Engineer: The target is small ribosomal subunit protein bS6, from unclassified Candidatus Bipolaricaulota.

Target sequence: MRGDRVRDYEIVYVLRPDLSDEDRAAKIERIHSLIVDNGGEIGKTEEWGKRVLAYEISHQTEGFYGLAEFRLEPSSVKKVEDRLNIDEEILRYQIVKLD

Starting minibinder: DREARRIIREAAREAGIPDYDELDEEALEVLAEFYRRSRAASGPSEREMRRMMIIAINDVLRALRAR

Folding the sequences together gives this model.
Amino acid sequence: MRGDRVRDYEIVYVLRPDLSDEDRAAKIERIHSLIVDNGGEIGKTEEWGKRVLAYEISHQTEGFYGLAEFRLEPSSVKKVEDRLNIDEEILRYQIVKLD
Amino acid sequence: DREARRIIREAAREAGIPDYDELDEEALEVLAEFYRRSRAASGPSEREMRRMMIIAINDVLRALRAR
């Protein structure tokens, strides 16, 4: 058995609330494409809209929350995270293993 | 608040946050207030609330570690 099994994940992300509708949609698609480009597969997606933050982030008291379920090899998750970490329009994210 | 604490505990477990025990009473009150504000403003589902709480817990832990 190889050590690289595909697993089920969720990403919850928080985007800057001051993005235009077009820029926000493009950012969401870029997050999805990042996963696919690393060999993953996107499942259910959700957009929750603007919600309060526990602490102010970059002078924002709200953020735009969204979620995507995805499948990806665990060894590729870090590559996704490294790219997310450098994106200034993504205030926060958390990848949660579902299984 | 029992409901807030349940949600906080469940969110930490789902995210695999081993440092939940580092949350002192002051930190738990910040998270409980966040829970109450979130419910009042938007009315998220329980699943949405748990995911929002994961983000909040990590922010509180980040703030605690920076002191």

Analyst: All structures and changes in binding here are predictions, not measurements.

Engineer: The first round makes V60→A in helix 3 of the binder. What happens?

Analyst: Predicted binding is stronger, and this becomes the running best. Alanine lies against the target's loop residue Y55, as valine did, and the binder's neighbouring D59 now meets that tyrosine too. The smaller side chain may let the ring settle closer to the helix.

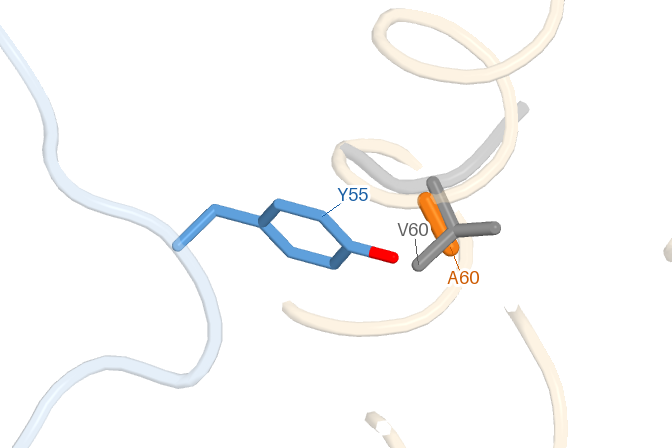
V60→A beside target Y55, with the old side chain in gray, the new one in orange and the target in blue. Only one of the repeated predictions is pictured each time, with dashes for its possible hydrogen bonds; the discussion ignores those that don't recur across predictions.

Engineer: What about A27→S, in the binder's helix 2?

Analyst: It ranks about the same, so A27 stays. Either side chain only grazes target Y55, and the added hydroxyl finds no hydrogen bond on the target. Elsewhere, binder R47 comes near the similarly charged target K44.

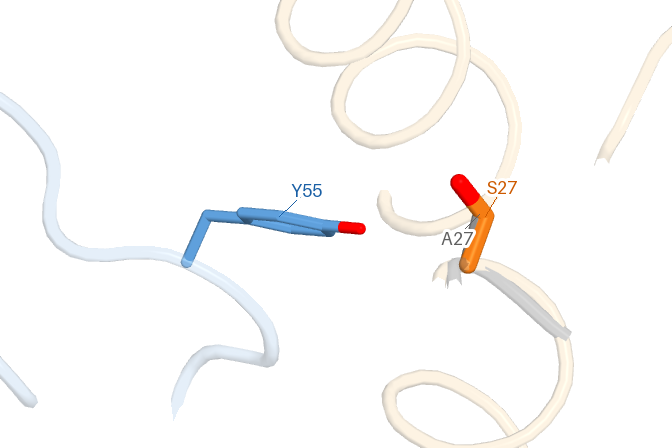
A27→S, shown with target Y55.

Engineer: How does A40→E/A60→I do, across helices 2 and 3?

Analyst: The pair ranks far worse and is dropped. Binder position 40 has no lasting target contact with either residue. Isoleucine still meets target Y55, but binder V30 and D59 lose that ring, and binder I55 loses target V12, although D59 gains packing against target R92. Bulk at position 60 could be displacing its neighbours, but this round cannot separate the mutations.

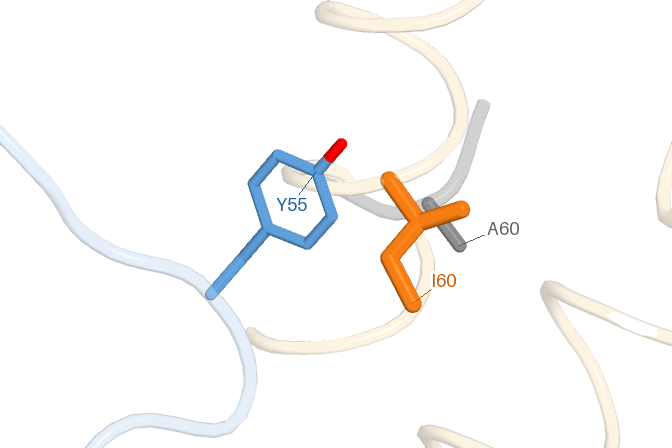
A60→I, shown with target Y55.

Engineer: And G16→N/A32→R, in a binder loop and helix 2?

Analyst: Together they are predicted to strengthen binding, and both join A60 in the running best. Neither position holds a contact with the target, before or after. Binder D59 picks up packing against target R92, and binder R47 approaches target K44, but this hardly explains the gain. An effect on the binder's own fold is possible, from either mutation or both.

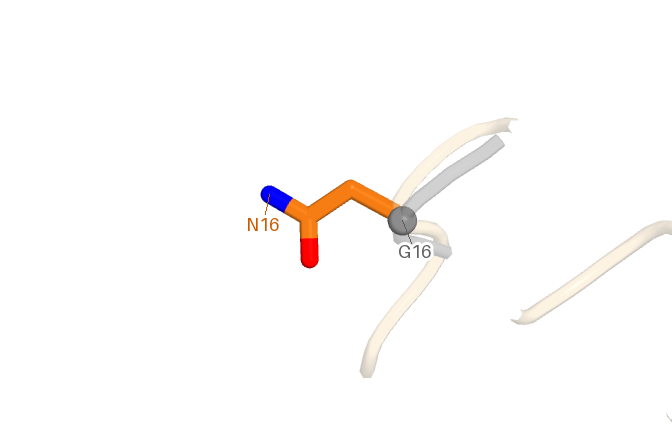
G16→N, with no target residue near enough to draw.

Engineer: What comes of E48→L/R51→W, both in the binder's helix 3?

Analyst: Predicted binding is much weaker, so neither is kept. Binder E48 had a salt bridge to target R51, and binder R51 had one to target E10. Leucine now rests against target W48, R51 and Y65, while tryptophan hydrogen-bonds to target E10 and spreads over V12, W48, Q94 and V96.

Both bridges are gone, as is one from binder R47 to target E46. Binder I55 also loses packing with target Y93, and binder D59 with target R92. The wider nonpolar coverage apparently cannot make up for these losses on a sheet that mixes charged and hydrophobic residues.

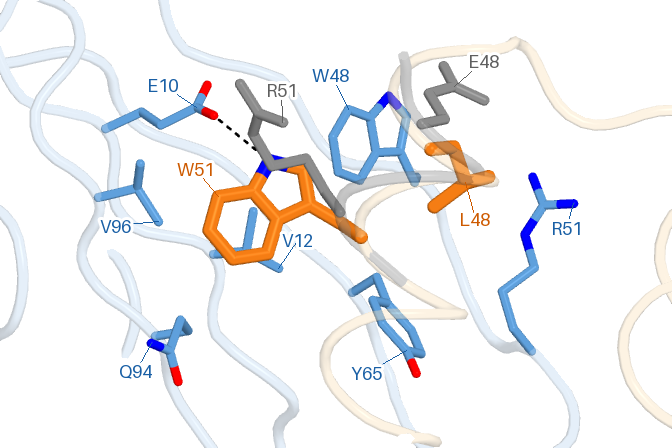
E48→L/R51→W among target E10, V12, W48, R51, Y65, Q94 and V96.

Engineer: What does A15→G do in the binder's helix 1?

Analyst: It ranks far worse, and alanine stays. A15 has no regular contact with the target, yet the glycine variant cannot be placed on it reliably. Glycine makes a backbone more flexible and tends to destabilize helices, so the cost may lie in the fold that supports the interface.

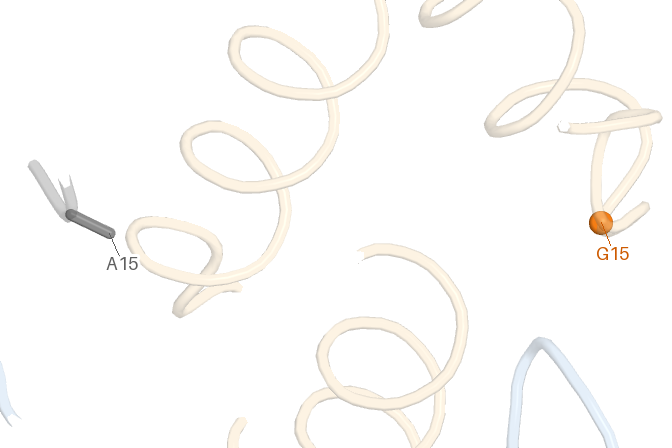
A15→G overlaid on the earlier design's pose, with no target residue close enough to show.

Engineer: Suppose the binder takes A60→I on its own.

Analyst: That is predicted to weaken binding greatly, and the running best keeps A60. Although larger, isoleucine only brushes target Y55, where alanine sat against it, and binder D59 loses the ring. A β-branched side chain seems to fit poorly here. This mutation could therefore account for the earlier setback without any contribution from A40→E.

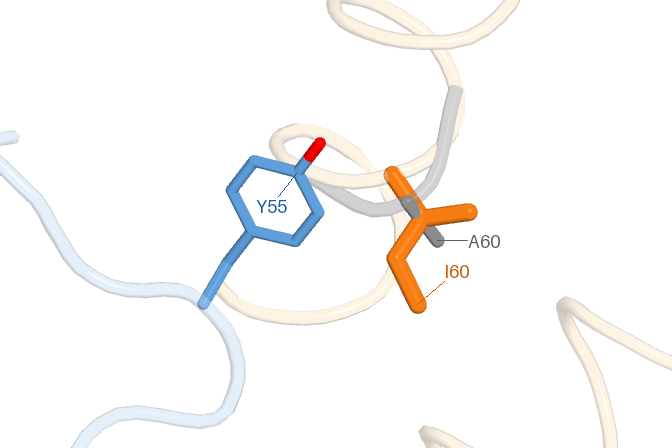
The single mutation A60→I beside target Y55.

Engineer: How about D59→P, next door in helix 3?

Analyst: The design ranks far worse and is set aside. Proline still touches target Y55 and R92, but it cannot form aspartate's salt bridge to R92. It also lacks the backbone NH that a helix uses for hydrogen bonding. Either could contribute, and a new contact between binder I54 and target V96 does not rescue it.

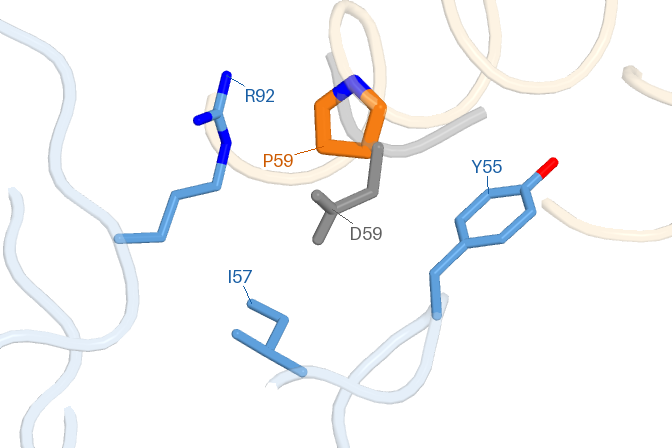
D59→P with target Y55, I57 and R92.

Engineer: What is the result of A60→L in that same helix?

Analyst: Predicted binding is far weaker, so alanine remains. Leucine reaches target Y55, but binder V30 loses that ring, binder I55 loses target V14, and the salt bridge from binder R47 to target E69 breaks. Leucine is not β-branched, so size looks like the common problem: valine, isoleucine and leucine all rank below alanine.

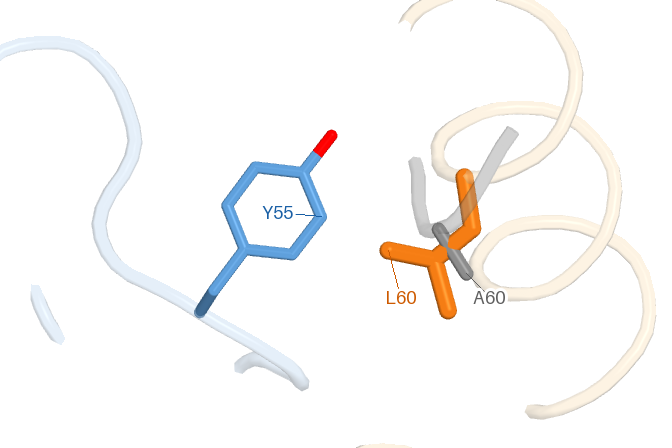
A60→L next to target Y55.

Engineer: Where does F34→Y, in the binder's helix 2, come out?

Analyst: About level with the running best, which keeps F34. Both rings lie along target V52, L53 and A54. The tyrosine adds a hydrogen bond to the backbone of V52, while binder R47 loses its salt bridge to target E69. These may offset each other, or the new bond may only repay the cost of taking a hydroxyl out of water.

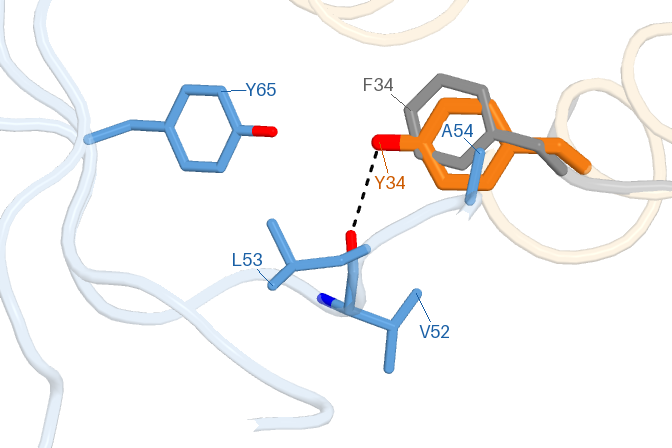
F34→Y with target V52, L53, A54 and Y65.

Engineer: And the helix 3 combination D59→N/A60→G?

Analyst: It ranks worse and is not carried forward. Asparagine stays against target Y55 and R92 and reaches I57, but a neutral hydrogen bond replaces the salt bridge to R92. Glycine, lacking alanine's methyl group, makes only glancing contact with Y55. The bridge between binder E48 and target R51 also disappears. Lost charge, lost packing and a looser helix are all plausible causes, and the mutations' shares are unknown.

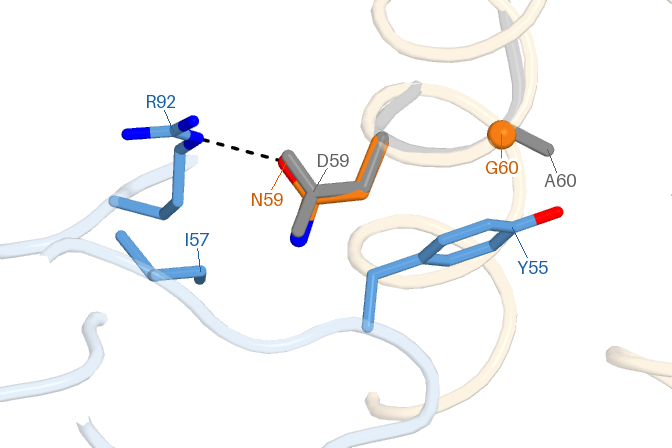
D59→N/A60→G with target Y55, I57 and R92.

Engineer: What happens with R37→F/R51→V, in the binder's helices 2 and 3?

Analyst: They are predicted to weaken binding sharply, and both arginines stay. Binder R37 only skimmed target V52, and phenylalanine finds no consistent partner. Valine at 51 still touches target V12 and W48 but gives up the salt bridge to E10. Binder F34 also loses target V52, and binder I55 loses target V12 and V14. Both rounds that replace binder R51 fare badly, which suggests its reach and charge matter, though each includes another mutation.

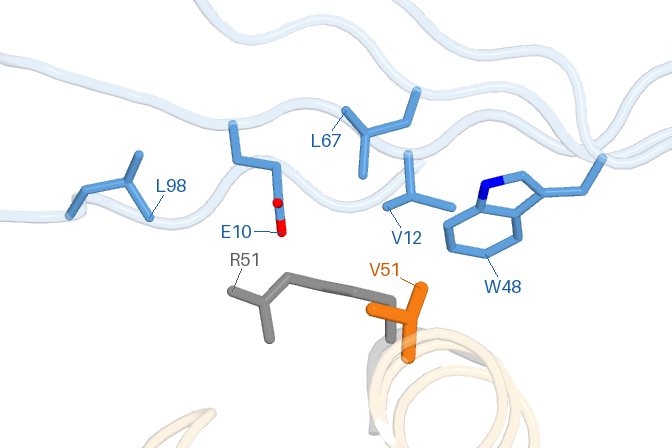
R51→V with target E10, V12, W48, L67 and L98.

Engineer: How does the binder fare with E48→K in helix 3?

Analyst: It ranks far worse, so glutamate is retained. The variant has no dependable placement on the target, so its contacts cannot be read. Binder E48 lay against target W48 and paired with target R51, despite sitting near the negative target E46. Lysine would put a positive charge beside that arginine, which probably outweighs any attraction to E46.

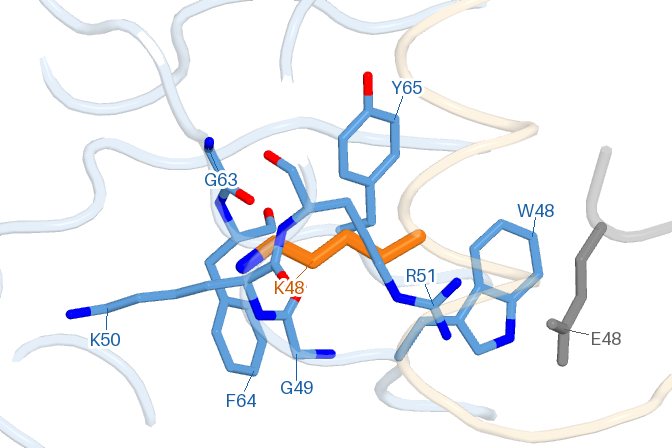
E48→K overlaid on the earlier design's pose, with target residues including W48, K50, R51 and Y65.

Engineer: What about S38→A in the binder's helix 2?

Analyst: Binding is predicted to be stronger, and A38 enters the running best. Serine and alanine both make only marginal contact with target V52, but binder S42 now settles against target R51. Alanine favors a helix more than serine does, so it may steady this stretch and help position its neighbours.

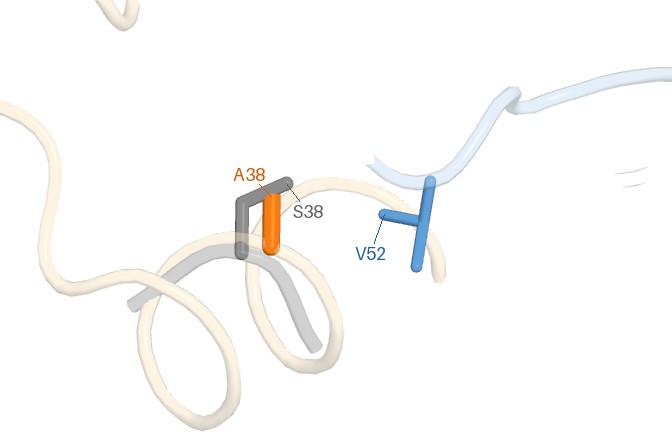
S38→A beside target V52.

Engineer: What does S45→T do, in the binder loop before helix 3?

Analyst: Predicted binding is essentially unchanged, and S45 stays. Neither residue keeps up a contact with the target, so the extra methyl group seems to have nothing there to act on.

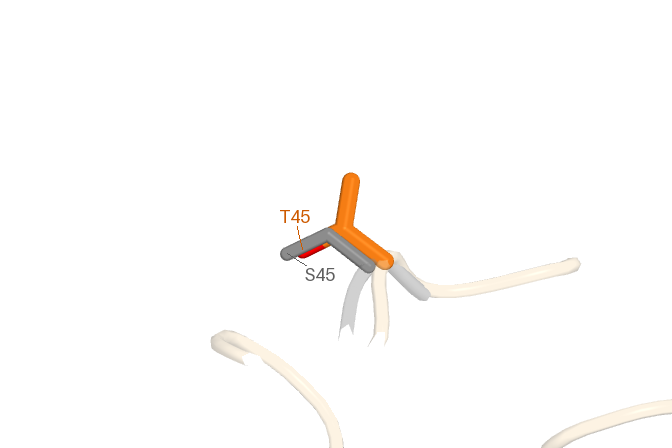
S45→T, with no target residue within drawing range.

Engineer: And R39→M in the binder's helix 2?

Analyst: The ranking is about the same, so the mutation is not adopted. Neither arginine nor methionine engages the target steadily, which fits the loss of this charge making little difference.

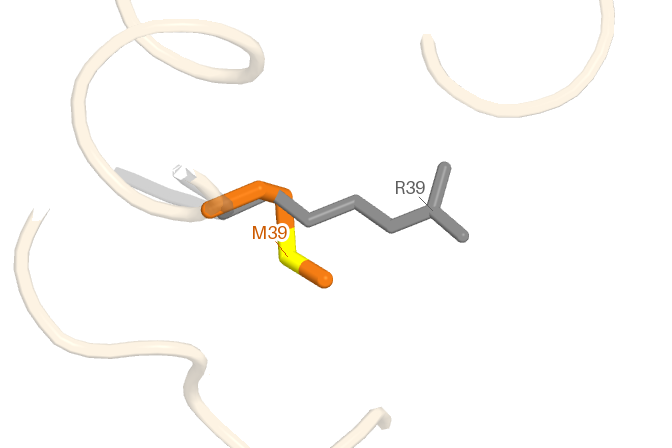
R39→M, with no target residue near enough to appear.

Engineer: Which design is best overall?

Analyst: The one carrying G16→N/A32→R/S38→A/V60→A. It ranks far better than the start, and its interface is predicted with confidence.

Its sequence: DREARRIIREAAREANIPDYDELDEEALEVLREFYRRARAASGPSEREMRRMMIIAINDALRALRAR

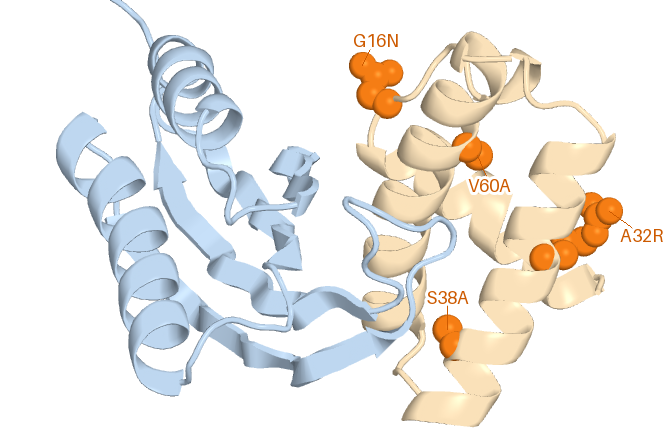
The whole final complex, with the target pale blue, the binder pale orange and the side chains changed from the start as orange spheres.

Engineer: So what does this target want from a binder?

Analyst: The predictions favor a helix laid across the target's strands, with nonpolar side chains amid matched charges. Binder I55 covers target V12, V14, R92 and Y93, and binder M52 meets target R51 and Y65. Target Q94 takes packing from binder I54 and a hydrogen bond from binder N58. These positions were not varied, so their roles rest on the modelled contacts alone.

The target's acidic E10, E46 and E69 pair with binder R47, and E10 also with binder R51. The target's R51 and R92 pair with the binder's acidic E48 and D59, respectively. Along target V52 to A54, phenylalanine or tyrosine at binder position 34 serves about equally. Target Y55 rests against binder V30, D59, A60 and A63, and alanine is the favored size at 60.

The predictions argue against larger residues at binder position 60, against reversing the charge at 48 and, less directly, against trading salt bridges for nonpolar contact. They also disfavor glycine or proline at the helical positions tried. They favor keeping the charge pairs, leaving room for target Y55, and using helix-friendly alanine at binder positions 15 and 38, even though those residues have little or no contact with the target.